# Side-chain chemistry at a minibinder interface with SarZ

A site made largely of helices, with hydrophobic side chains interspersed among charged ones, poses a chemical problem: a binder must cover nonpolar surface without leaving buried polar groups unpaired. Here the site belonged to SarZ, an HTH-type transcriptional regulator from Bacillota. All structures and binding effects were model predictions, and experiments might show something different.

Target sequence: MKKYDNELNTFFIRTFNKILNSEERTLQRSKIPDLSVKELHIIEAVGLLEPEKKSTMSNLAVNVGISVGALTTAVNAIVRKGYLTRAGDENDRRKVYIFLTESGKKAFLLHEKYHKNMINGITSVLTEPELDTLIKSLATLSEFFENTKL

Starting 93-residue minibinder: SAARLVAALVKALESGDSEAFRSALSDLEEFFDDLFDGAFGDFDFDFPDDFDDFDDYLDYLIRRFERLAETSENAPAAQLMLALLQLIKQRMQ

Each design added mutations to the incumbent, the best binder so far, and was compared with it. SarZ residues are marked "target"; all others belong to the binder.

## Design 1

F32I + F40Y + L58V was predicted to be neutral, and the starting binder remained the incumbent. I32 and V58 still lay against target F11 and F16, respectively, suggesting that smaller hydrophobic groups sufficed there. F40, in helix 2, had contacted target S22, M118 and I122, whereas Y40 only grazed target N21 and R25.

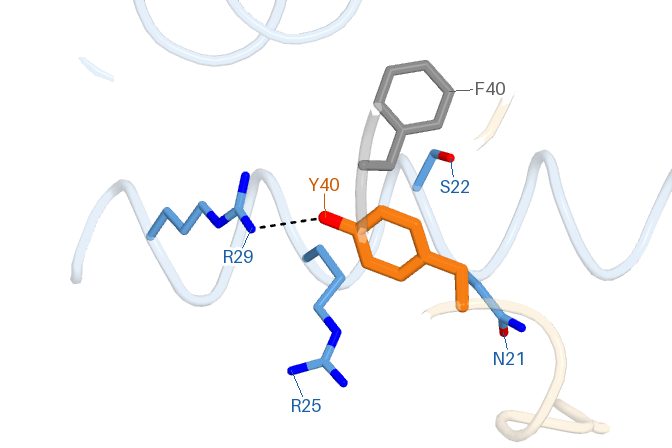
F40Y near target N21, S22 and R25, with the old side chain gray, the new one orange and target residues blue. The close-ups each come from a single predicted structure, whose polar contacts are dashed; a bond that most other predictions lack is treated as absent in the text.

## Design 2

D50F + A77I + L84K ranked far worse and gave no reliable model of the complex. In helix 4, A77 had rested against target I119 and I122, and L84 against target I19 and L138. Crowding at 77 or a buried charge at 84 could explain the result, although loop residue D50 had also contacted target K38.

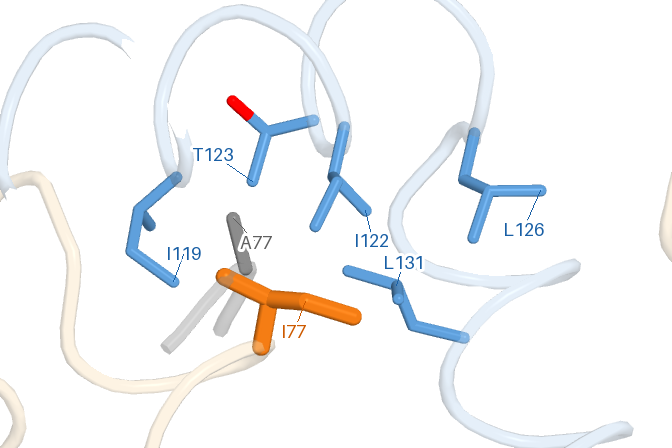
A77I beside target I119, I122 and L131.

## Design 3

Computed binding went down sharply with F40Y + G41Q + L87D. The binder could not be placed with confidence. F40Y had been tolerated in design 1, and G41 had only brushed target R25. The likelier cause was therefore L87D, which charged a helix 4 position surrounded by target F12, L141 and F145, poor partners for a carboxylate.

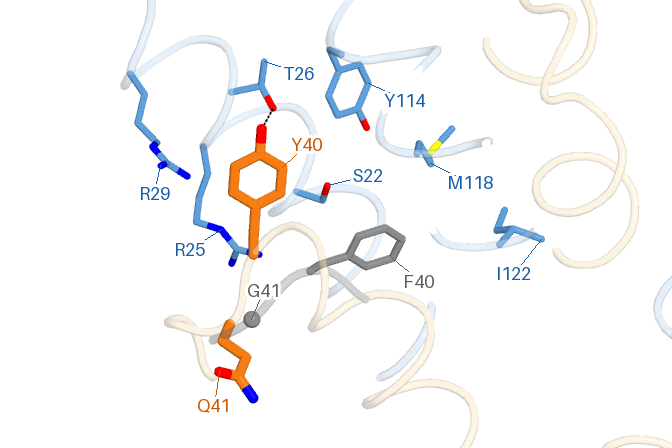
F40Y + G41Q with target S22, R25, M118 and I122.

## Design 4

F40Q + L85N + Q90I was expected to hurt. Q40 lost the phenylalanine's packing, N85 traded nonpolar contact with target F16 and I19 for a hydrogen bond to target E23, and I90 met target E146 instead of hydrogen bonding to target S142. Because design 1 had tolerated a similar loss at 40, reduced hydrophobic burial at 85 was a plausible cause.

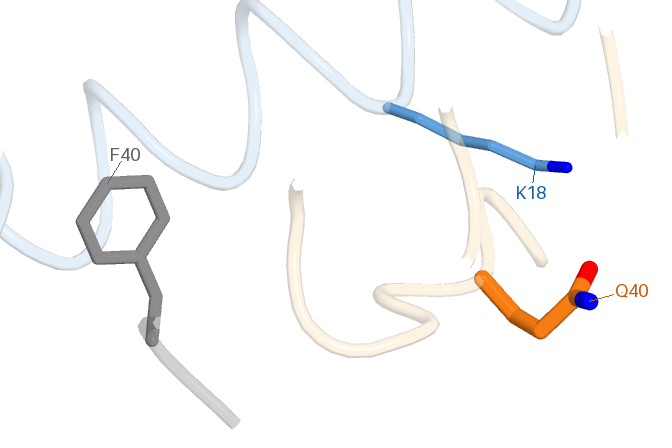
F40Q near target K18.

## Design 5

A3M + F54E + I88P was predicted to be strongly deleterious, and its binding geometry remained uncertain. I88 had contacted target F12, T15 and F16; proline, lacking a backbone NH, may have distorted helix 4 there. F54E also introduced a charge where a ring had met target F16, while A3M added bulk near target T133.

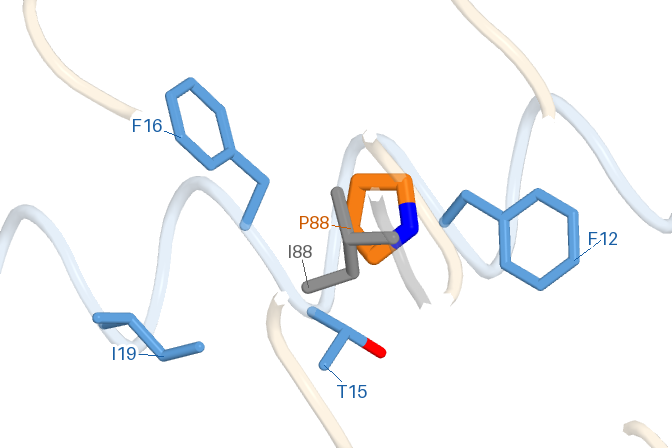
I88P among target F12, T15, F16 and I19.

## Design 6

D46Y + D50S + R63Q ranked about the same as the incumbent and was not retained. In the loop, Y46 gained a backbone hydrogen bond to target N21, while S50 let go of target K38. In helix 3, Q63 lost the hydrogen bond to the backbone of target N63. These polar contacts may have been minor or may have offset one another.

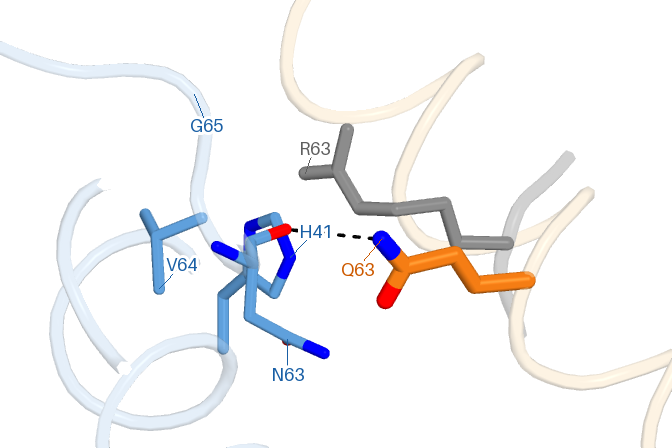
R63Q with target H41, N63 and V64.

## Design 7

With V6L + E29W + A77I, the design was expected to be a much weaker binder. No dependable complex emerged. Each mutation enlarged an interface residue: V6 had faced target S137 and L141, E29 target F11 and R14, and A77 target I119 and I122. The recurrence of A77I from design 2 suggested limited room at 77, without proving it.

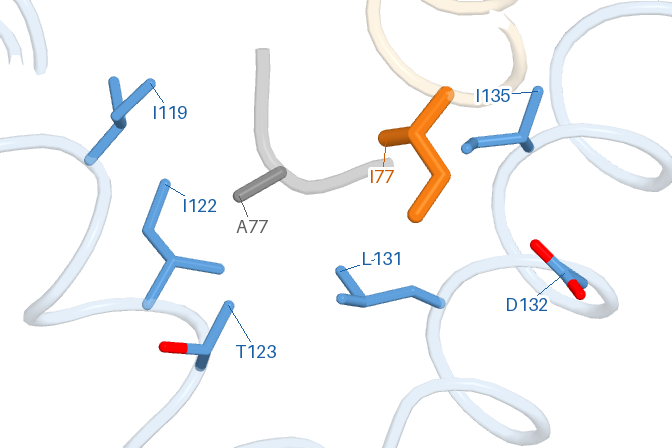
A77I near target I119, I122, L131 and I135.

## Design 8

D17L + L25Y + Y60N ranked far worse, leaving no trustworthy bound structure. D17 had scarcely reached target Y4, but L25 in helix 2 had lain against target E7 and F11, and Y60 in helix 3 against target H41. Excess bulk at 25 or loss of the ring at 60 could have been responsible.

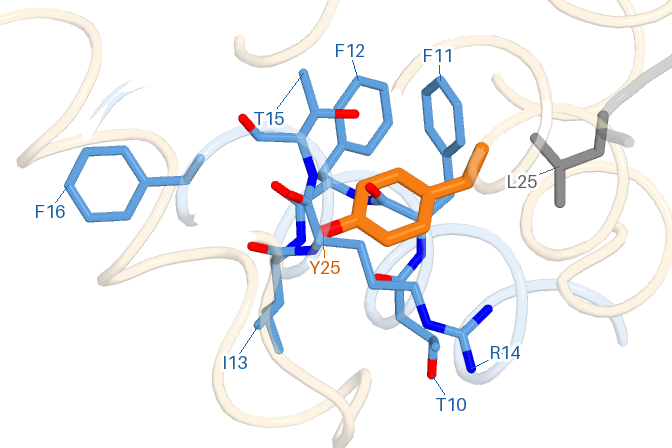
L25Y with target F11, F12, R14 and T15.

## Design 9

D44R + F54L + R64K was expected to hurt substantially, and the complex could not be modelled reliably. R64 had formed salt bridges with target E44 and E112 and a hydrogen bond with target H115. Lysine keeps the charge but lacks arginine's broad hydrogen-bonding surface. That difference may have mattered, but so might the smaller residue 54 beside target F16 or the charge reversal at loop position 44.

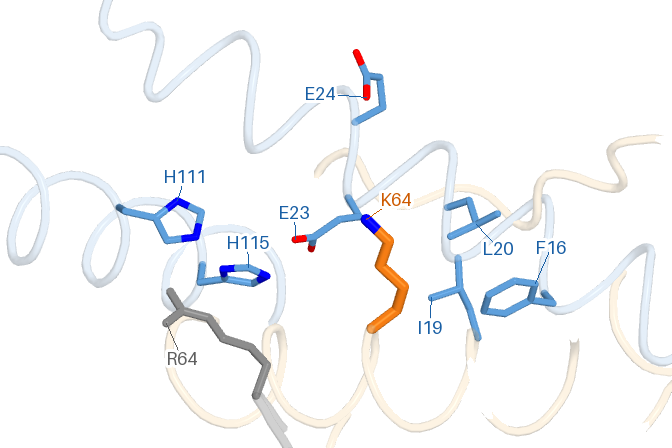
R64K near target E23, H111 and H115.

## Design 10

E29Q + G38N + R91Y ranked better and became the incumbent. In helix 4, Y91 replaced a salt bridge to target D5 with a hydrogen bond and lay against target L8, N9 and F12. A ring tipped with a hydroxyl plausibly suited this mixed surface. Q29 still touched target F11 and R14, while the salt bridge to target R14 passed to D33. N38, like the glycine, only skimmed target V125. No mutation could be credited individually.

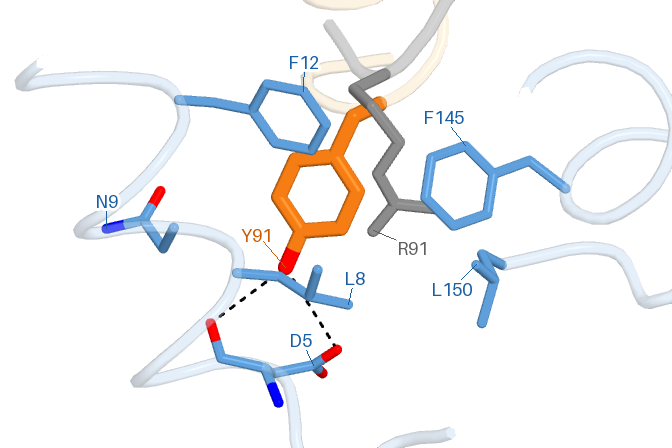
R91Y among target D5, L8, N9, F12 and F145.

## Design 11

Computed binding went up with A7N + L68R + A78D, and all three were carried into the new incumbent. L68 had simply rested against target H115; R68 added a hydrogen bond to it and salt bridges to target E44 and E112. D78 also hydrogen bonded to target H115, and N7 to target S137, where both alanines had made little or no contact. Better pairing with the target's acidic and polar groups probably accounted for the joint gain.

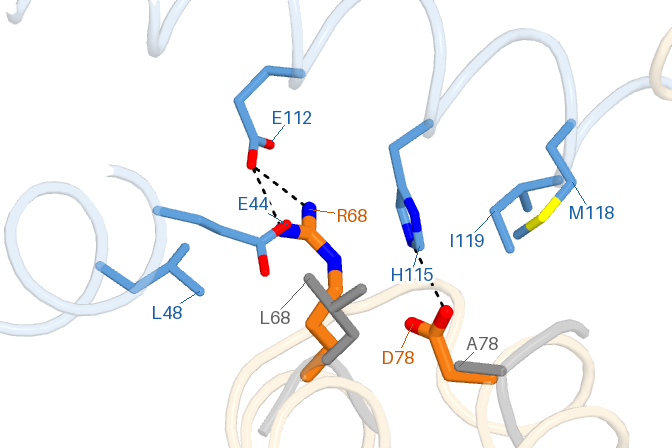
L68R + A78D with target E44, E112 and H115.

## Design 12

V6A + L25E + Y91N was predicted to be severely deleterious. A6 no longer reached target L138 or L141. E25 stayed on target F11 but left target E7, perhaps through charge repulsion. N91 kept target F12 and F145 but lost its hydrogen bonding to target D5 and contact with target L8 and N9. Poorer packing across several helices was a likely explanation.

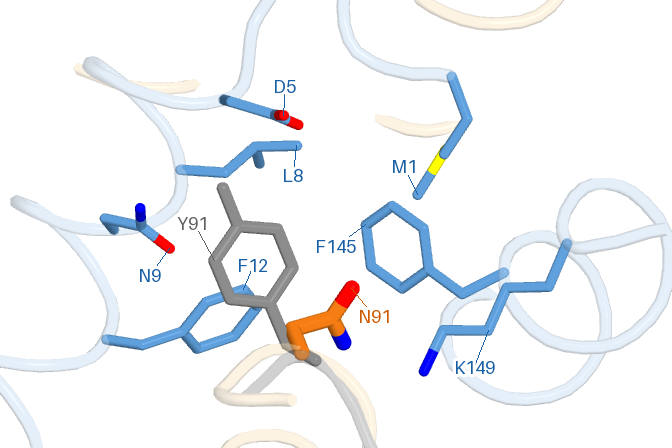
Y91N with target D5, L8, F12 and F145.

## Design 13

G16A + F47M + L84Q was expected to be a far weaker binder. The backbone hydrogen bond at 16 shifted from target Y4 to target K3, and M47 lost contact with target N17 and L20. Q84 only grazed target L138, against which leucine had packed. Together with design 2, this suggested that 84 should stay nonpolar, although neither design isolated it.

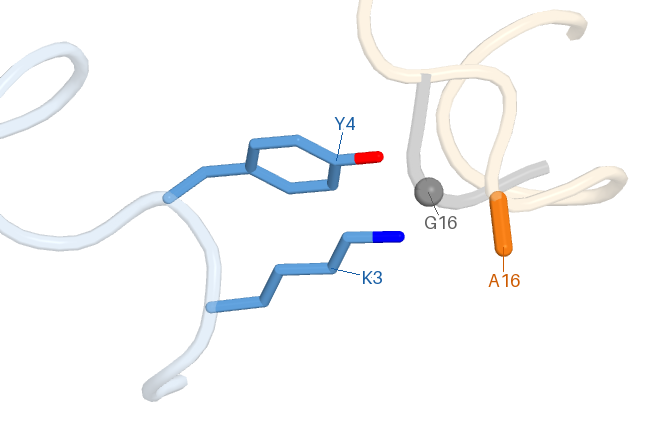
G16A beside target K3 and Y4.

## Design 14

F43S + F54I + L85F left computed binding about unchanged, and the incumbent stood. S43 still touched target R25, I54 kept target F16, and F85 contacted target F16 as well as I19. Position 54 evidently did not need an aromatic ring in this background, so ring loss alone was an unconvincing explanation for design 9.

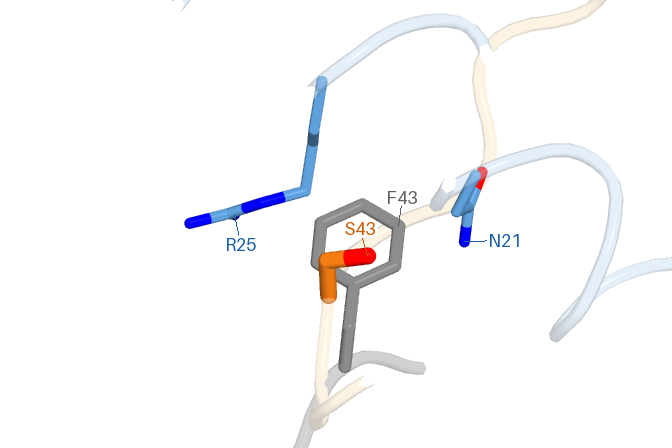
F43S near target N21 and R25.

## Design 15

F43E + R64Y + Q90A was predicted to be neutral and was not adopted. E43 hardly reached target R25, and A90 stayed against target S142 without hydrogen bonding to it. Y64 still contacted target H41 and E44 but gave up salt bridges to target E23 and E44. A charge at 64 thus appeared dispensable here, perhaps because R68, absent in design 9, supplied one nearby.

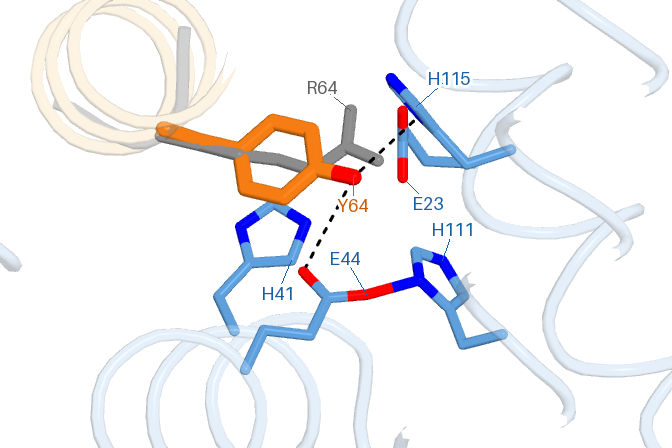
R64Y among target E23, H41, E44 and H115.

## The final binder

Design 11 was the overall best. It ranked better than the starting binder and carried A7N + E29Q + G38N + L68R + A78D + R91Y.

Final sequence: SAARLVNALVKALESGDSEAFRSALSDLQEFFDDLFDNAFGDFDFDFPDDFDDFDDYLDYLIRRFERRAETSENAPADQLMLALLQLIKQYMQ

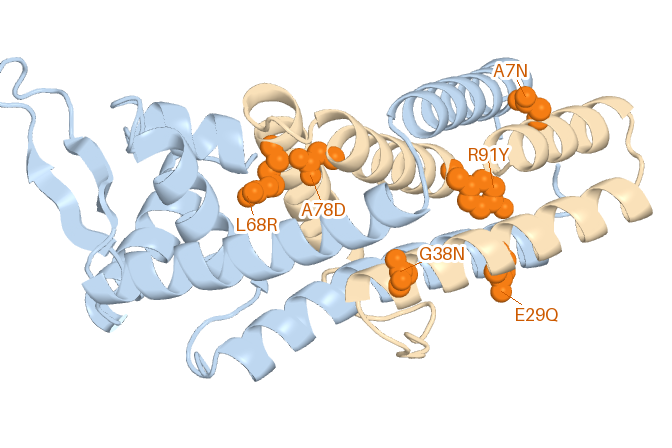
The final complex, with the target pale blue, the binder pale orange and side chains differing from the start as orange spheres.

## What the predictions favored

The predictions favored an extended hydrophobic face. V6 covered target L138 and L141, while L25 and F32 met target F11. In helix 4, A77 fitted against target I119 and I122, L84 and L85 against target L138 and I19, and L87 and I88 around target F12. Alternative hydrophobic residues were tolerated in some combinations at 32, 54, 58 and 85.

Around that face, they favored polar groups with partners: arginine at 68 for target E44 and E112, aspartate at 78 for target H115, asparagine at 7 for target S137, and tyrosine at 91 between target D5 and F12.

They disfavored designs with polar or charged residues at 84, 85 or 87, proline at 88, isoleucine at 77, a resized residue 6, or tyrosine or glutamate at 25. Because mutations always came in groups, each of these positional preferences remained an inference.